User: What is the target, and where does the binder sit?

Advisor: It is the protein component of ribonuclease P from Chloroflexota. The site spans helices, strands and loops, with hydrophobic side chains amid many arginines. All structures and binding changes described here are computed predictions, not measurements.

User: Here is the target: MQRERRLRKSSDFAAARRHGRSWADPLLVLIARRNGADASRFGFAVGRRVGNAVVRNQIKRRLRALTRPVDIADGWDLLFIARQGAANSSFSELARAVSRLLKRSRVASL

And here is the starting minibinder, 87 residues long: SEIEEFEAFLESLGEEERKKALFEYVKSLLEFILKNGSSEKQNDMLHVFYGMLSDEEKDKLVKAIKKKMPEDEDYLEYIIKMLKEDQ

Modelled complex:
């Protein structure tokens, strides 16, 4: 009974869980989920394994700067997760990673 | 569907073989997703079959993945958070 209810419940929610897709790059992962609203929003996650607080804050600032001018289709929440390689990346390398991910996801009008 | 096909396969196995097959499938799927990203279909597969694992098996799985792919721990933690929110 408990197993059958868990299976059935999981299947019933499968459609709701299909809202998020992800794309991996050597420096970053992009997760895109529909948010049901008009405005799209950016989030940035940089964990402790990427670096100390100074390095992590630098990466966040760069990602905010790189994404601020990007026109995103309405209704998306976009989360960038920094991978360990981002700590040693240049600004231009990080910019190219953002660009590749946005292009692959087709959420940007660029 | 692929979900129904894999469920039928699991049901054809004895209990121990089913547990082992399920664990290895979810582990391989997680490893693939961590390396490549995920499609909506793969998210669905993961939600269903990770949900079939016991809490002990889920802990064992997460530990095994962290040991094998430590550089992807932040992304793994995100995926596990998503799976738990589905309860």
């Amino acid at each position: 009974m408990q197993r059958e209810r868990r299976l059935r419940k999981s299947s019933d929610f499968a459609a709701a869980r299909r809202h998020g897709r992800s794309w991996a790059d050597p420096l970053l992962v992009l997760i895109a989920r529909r948010n049901g609203a008009d405005a799209s929003r950016f989030g940035f996650a940089v964990g402790r394994r990427v670096g100390n607080a100074v390095v992590r804050n630098q990466i966040k600032r760069r990602l905010r700067a790189l994404t601020r001018p990007v026109d995103i289709a309405d209704g998306w929440d976009l989360l960038f997760i920094a991978r360990q390689g981002a700590a040693n990346s240049s600004f231009s390398e990080l910019a190219r990673a953002v660009s590749r991910l946005l292009k692959r996801s087709r959420v940007a009008s660029l | 569907s692929e979900i129904e096909e894999f469920e039928a396969f699991l049901e054809s196995l004895g209990e121990e073989e089913r547990k082992k097959a399920l664990f290895e499938y979810v582990k391989s799927l997680l490893e693939f997703i961590l390396k490549n990203g995920s499609s909506e279909k793969q998210n669905d597969m993961l939600h269903v079959f990770y949900g079939m694992l016991s809490d002990e098996e889920k802990d064992k799985l997460v530990k095994a993945i962290k040991k094998k792919m430590p550089e992807d721990e932040d992304y793994l933690e995100y995926i596990i958070k998503m799976l738990k929110e589905d309860q």

How do they meet?

Advisor: Binder S38 and Y75 hydrogen-bond to target S22. Binder Y75 and Y78 cover a hydrophobic strand surface made of target V29, I31, L79 and I81, while binder D72 and E73 form salt bridges with target R83 and R49, respectively.

User: The first trial changes E to N at position 4, E to D at position 73 and D to A at position 74. What is the expected effect?

Advisor: It is expected to enhance binding, and becomes the working design. Binder position 73 trades its salt bridge with target R49 for a hydrogen bond to the target R48 backbone. Binder A74 gives up a hydrogen bond to target G47, and position 4 has no steady contact. Removing two negative charges hardly explains a gain beside so many arginines, so the cause is unclear.

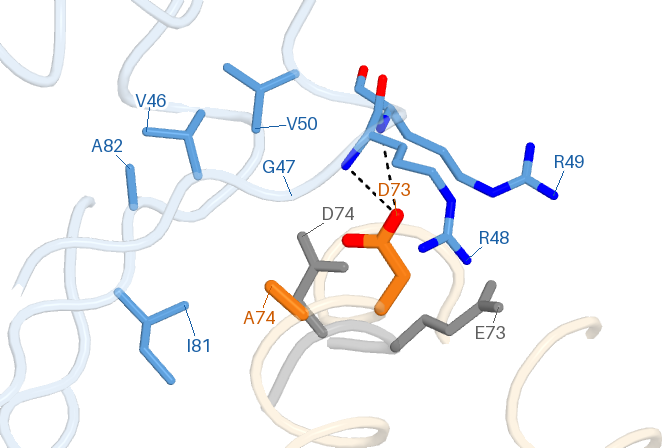
E to D at position 73 and D to A at position 74, old side chains gray and new orange, with target G47, R48 and R49 in blue. Only one of the repeated predictions is pictured each time, with dashes for its possible hydrogen bonds; the text goes by what most predictions agree on, which may be fewer bonds.

User: Do E to A at position 11, D to E at position 72 and Y to F at position 78 enhance affinity?

Advisor: No, predicted affinity is comparable, so the working design stays. Binder E72 keeps the salt bridge with target R83. Binder F78 loses a hydrogen bond to the target H19 backbone but still covers target I31 and L79 and adds F13, perhaps an even trade. Position 11 holds no steady contact.

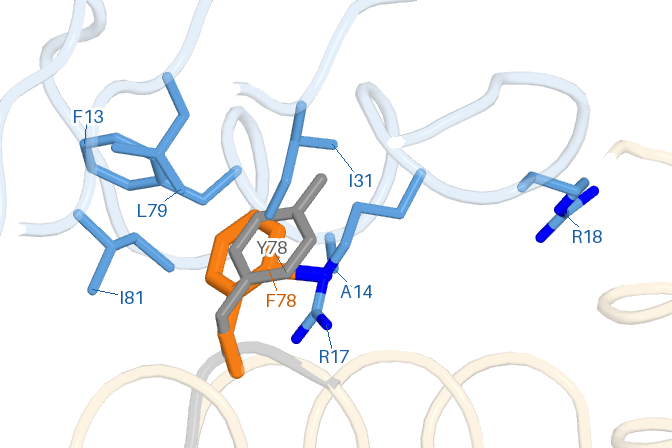
Y to F at position 78, with target F13, I31 and L79.

User: E to G at position 7 and P to A at position 70: gain, loss or wash?

Advisor: A large predicted loss, with no reliable placement of the binder. In the working design, E7 pairs with target R8 and P70 rests against target R49. Glycine may loosen the helix, and losing proline may loosen the loop.

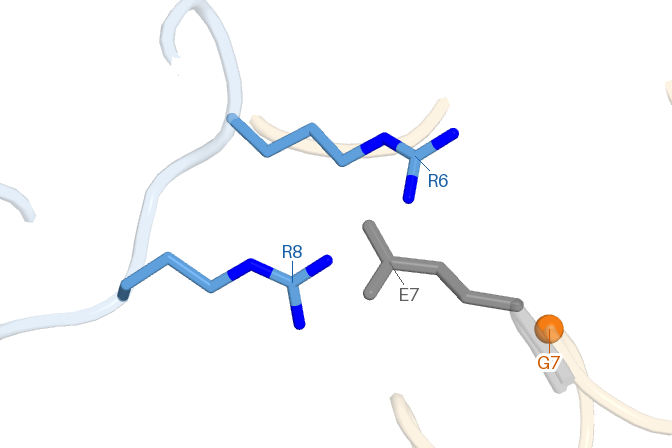
E to G at position 7, overlaid on the working design's pose beside target R6 and R8.

User: What should Q to S at position 42 and D to S at position 44 do?

Advisor: They are expected to enhance binding, and both carry forward. Binder D44 lies against target F13, whereas S44 only grazes target D12 and A16. Removing a carboxylate near that aspartate may relieve repulsion. Position 42 has no steady contact, but binder S38 gains a hydrogen bond to the target G20 backbone, and binder N43 and D86 meet target H19.

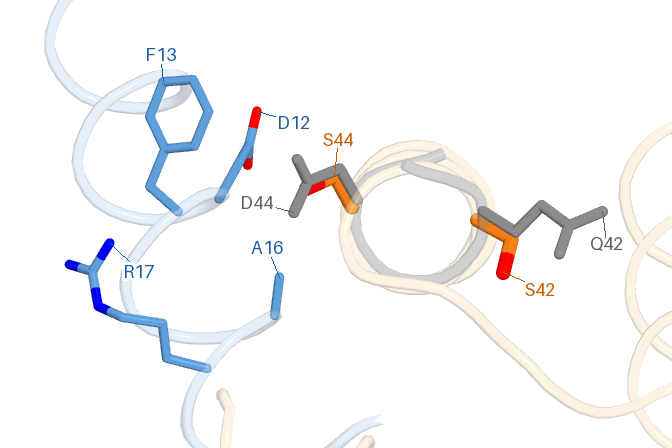
Q to S at position 42 and D to S at position 44, with target D12, F13 and A16.

User: Is affinity enhanced by R to Q at position 18, H to Y at position 47 and E to Q at position 71?

Advisor: No, it is predicted to diminish. Binder Y47 adds target A16 to histidine's contacts with target D12 and A15, but binder S38 and D73 each lose a hydrogen bond to the target backbone. Binder Q71 loosens its contact with target Q84, and position 18 engages nothing steadily.

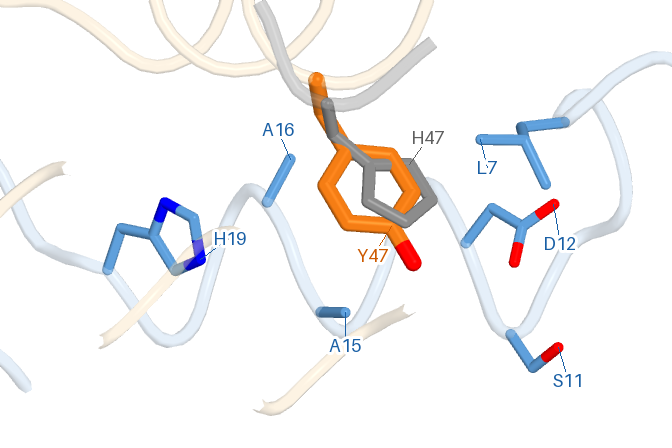
H to Y at position 47, with target D12, A15 and A16.

User: Gain, loss or wash for E to I at position 7, S to P at position 38 and D to G at position 73?

Advisor: A large computed loss, leaving the binding arrangement uncertain. Proline lacks the backbone NH and hydroxyl that binder S38 offers target G20 and S22. The other replacements remove binder E7's salt bridges to target R5 and R8 and binder D73's side chain beside target G47, so any of them could contribute.

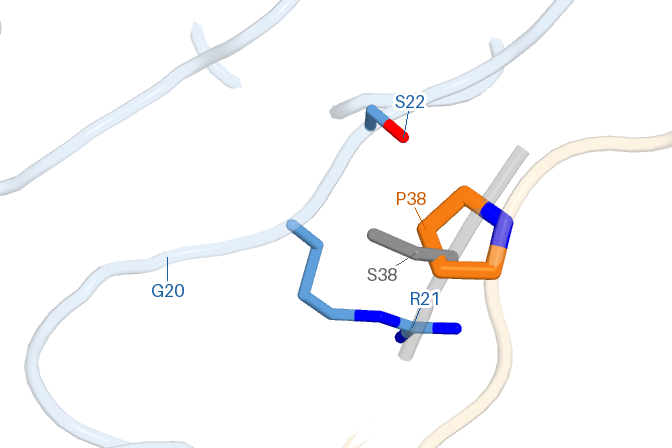
S to P at position 38, with target G20, R21 and S22.

User: What is expected from S to G at position 28 and H to Y at position 47?

Advisor: Binding is expected to diminish. Binder Y47 keeps the contacts with target D12 and A15, yet binder S38, E77 and D86 lose their links to target G20, R48 and H19, respectively. Position 28 has no steady contact, though glycine could weaken its helix.

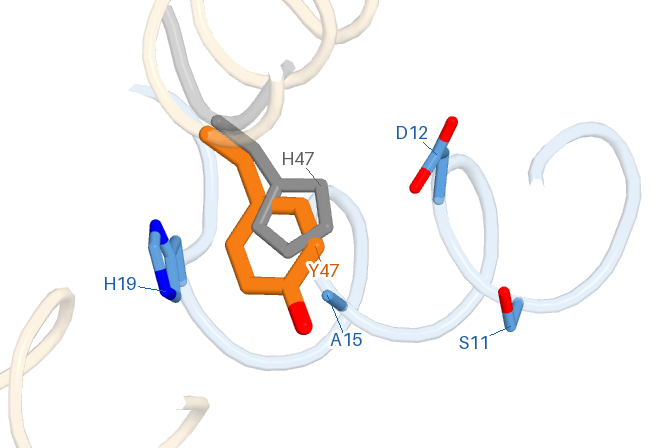
H to Y at position 47, with target D12, A15 and H19.

User: Do M to H at position 52, E to A at position 71 and D to Y at position 72 enhance affinity?

Advisor: No, predicted affinity falls sharply, and no dependable complex emerges. In the working design, M52 brushes target R8, E71 lies against target Q84 and D72 pairs with target R83. Tyrosine cannot keep that salt bridge, which is one plausible cause.

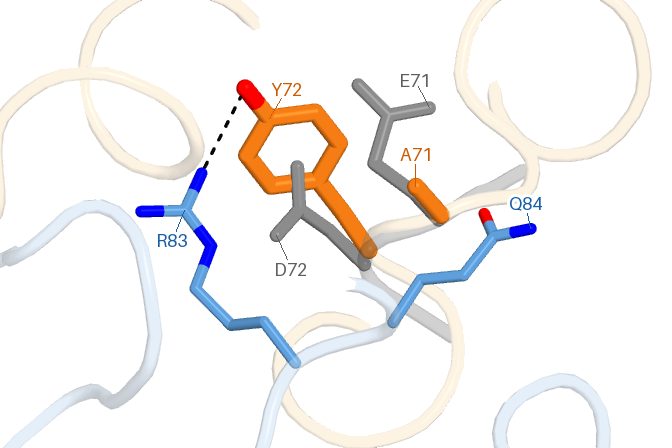
E to A at position 71 and D to Y at position 72, with target R83 and Q84.

User: Quick check on M to K at position 45 and H to Y at position 47: gain, loss or wash?

Advisor: A predicted loss. Binder position 47 shifts from target D12 and A15 to A15 and A16, and hydrogen bonds from binder S38, D73 and D86 disappear. Neither residue at position 45 steadily touches the target.

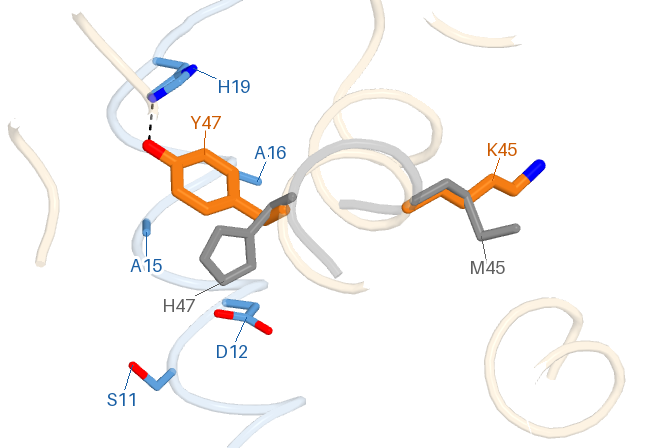
M to K at position 45 and H to Y at position 47, with target D12, A15 and A16.

User: What about just R to Q at position 18 and H to Y at position 47?

Advisor: They are expected to diminish binding. Binder Y47 keeps only target A15, and position 18 still has no steady partner. Every variant with this tyrosine loses the bond between binder S38 and target G20, suggesting that the larger ring disturbs the fit, although it is never tried alone.

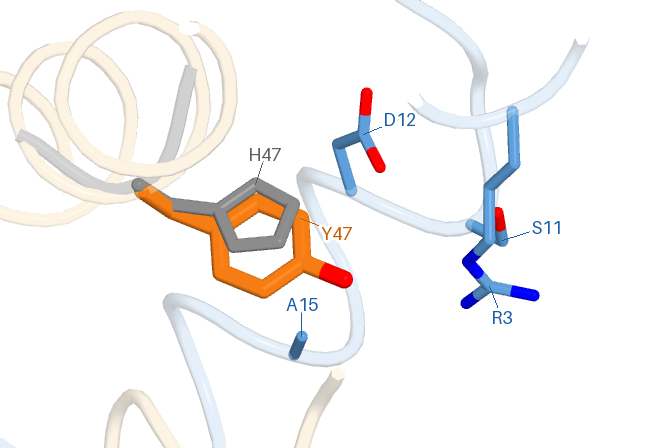
H to Y at position 47, with target S11, D12 and A15.

User: Is affinity enhanced by N to M at position 36, S to D at position 38 and S to N at position 44?

Advisor: No, modelled affinity is greatly diminished, and the binder's position is unresolved. Binder N36 and S44 only skim the target in the working design, so disrupting binder S38's hydrogen bonds to target G20 and S22 is a likely, though unproven, cause.

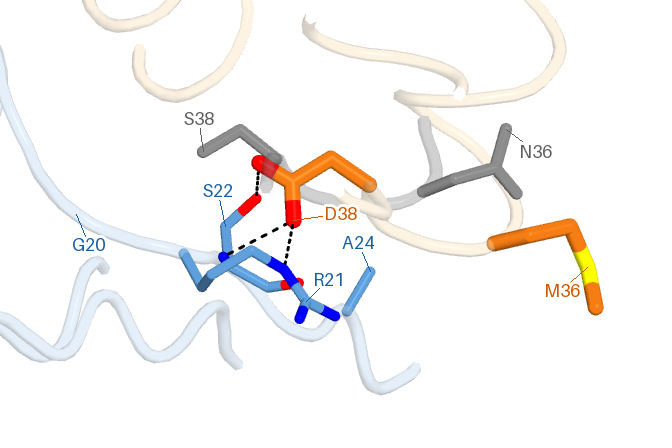
N to M at position 36 and S to D at position 38, with target G20, S22 and A24.

User: N to E at position 36, E to A at position 40 and Y to L at position 78: gain, loss or wash?

Advisor: A large predicted loss, without a trustworthy pose. Binder N36 and E40 touch the target lightly, whereas Y78 covers target I31 and L79 and bonds to the target H19 backbone. Leucine may be a poor substitute for that broad ring.

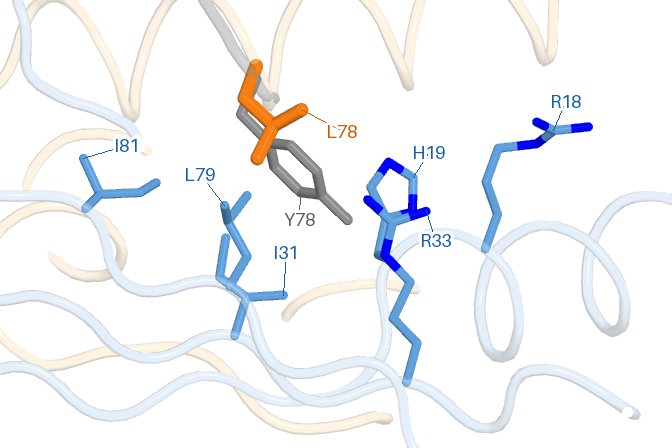
Y to L at position 78, with target H19, I31 and L79.

User: What effect is expected from E to Q at position 11 and S to I at position 44?

Advisor: Enhanced binding is expected, and both join the working design. Where serine makes only glancing contact, binder I44 nestles against target D12, F13 and A16. Its branched hydrophobic side chain plausibly suits this patch, outweighing the lost salt bridge between binder E11 and target R5.

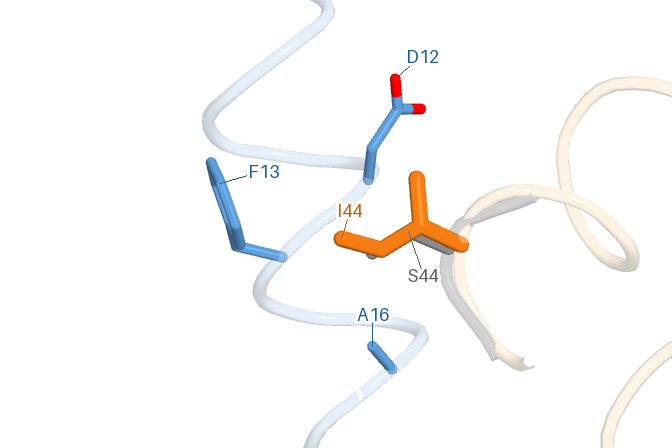
S to I at position 44, with target D12, F13 and A16.

User: Do S to Y at position 38 and N to L at position 43 enhance affinity?

Advisor: No, predicted affinity is comparable, and neither is kept. Binder Y38 retains the backbone pairing with target S22, lies along target G20 to S22 and bonds to the target H19 backbone. Binder L43 still touches target A16 and H19. The new contacts may offset the hydrogen bonds both positions lose to target G20.

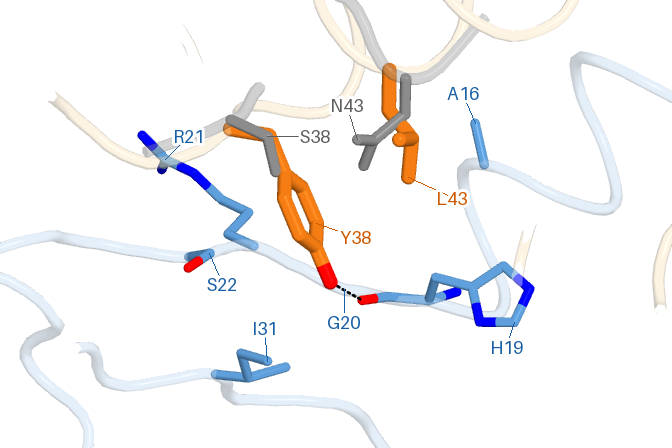
S to Y at position 38 and N to L at position 43, with target H19, G20 and S22.

User: Gain, loss or wash for N to T at position 36, P to N at position 70 and Y to N at position 78?

Advisor: A large computed loss, with a shifted pose. Binder T36 gains hydrogen bonds to target A24 and R104, but position 70 lets go of target R49, and position 78 leaves target H19, I31 and L79 for R17 and I81. New polar contacts apparently cannot replace that packing.

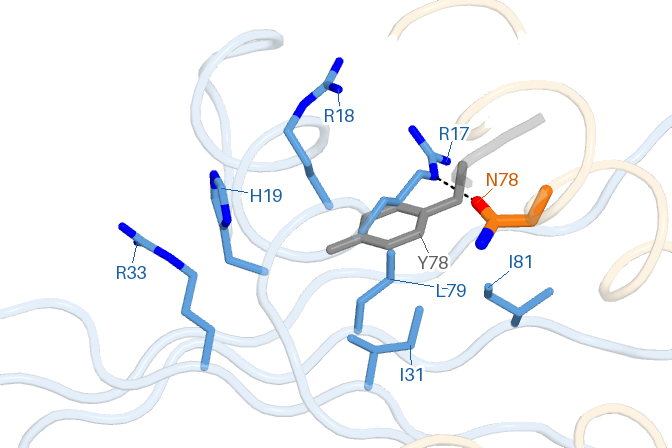
Y to N at position 78, with target R17, I31, L79 and I81.

User: What is expected from R to Q at position 18, K to A at position 66 and D to G at position 86?

Advisor: They are expected to enhance binding, and all are kept. Binder G86 gives up aspartate's salt bridge to target R18 and hydrogen bond to target H19, merely brushing target A15. Binder positions 18 and 66 have no steady contacts. Elsewhere, binder H47 switches its hydrogen bond from target D12 to H19, and binder I3 reaches target F13. Any benefit seems indirect, since the replaced residues' own contacts do not explain it.

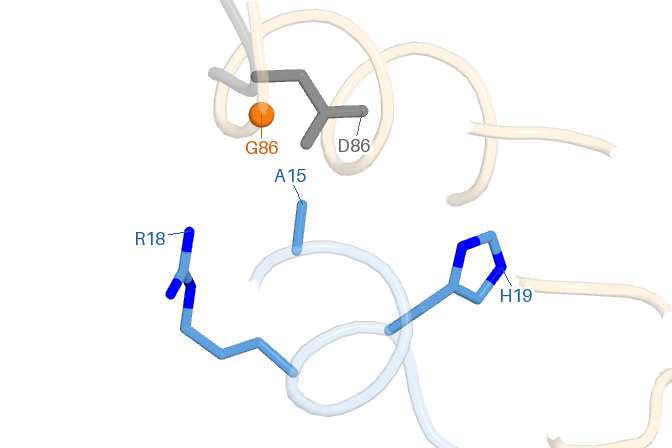
D to G at position 86, with target A15, R18 and H19.

User: Which design is best overall?

Advisor: This last working design, predicted to bind far better than the start: SEINEFEAFLQSLGEEEQKKALFEYVKSLLEFILKNGSSEKSNIMLHVFYGMLSDEEKDKLVKAIAKKMPEDDAYLEYIIKMLKEGQ

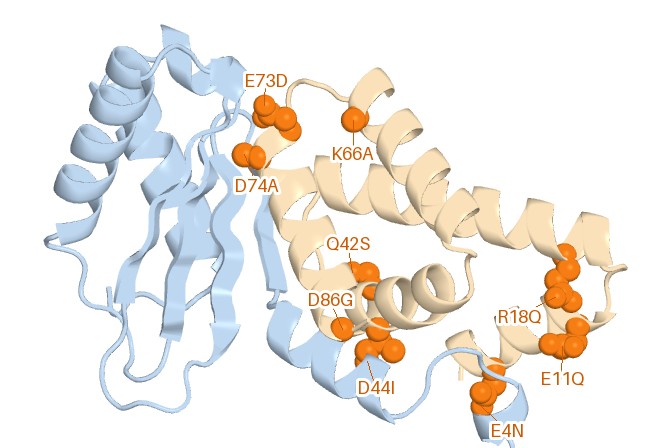
The final complex, with the target pale blue, the binder pale orange and side chains that differ from the start as orange spheres.

User: What does this target want from a binder?

Advisor: The predictions favor aromatic rings over the target's hydrophobic strands: the unchanged binder Y75, and tyrosine or phenylalanine at position 78. Along the target helix bearing F13, A16 and H19, they favor hydrophobic I44 and histidine at position 47. Binder position 38 should keep its backbone pairing with target S22, as serine and tyrosine do. Binder P70, an acidic residue at position 72 and D73 engage target R49, R83 and the R48 backbone.

They disfavor variants with tyrosine at binder position 47 or 72, proline or aspartate at 38, a nonaromatic residue at 78, or loss of E7 or P70. Because every trial combines replacements, these preferences remain inferences.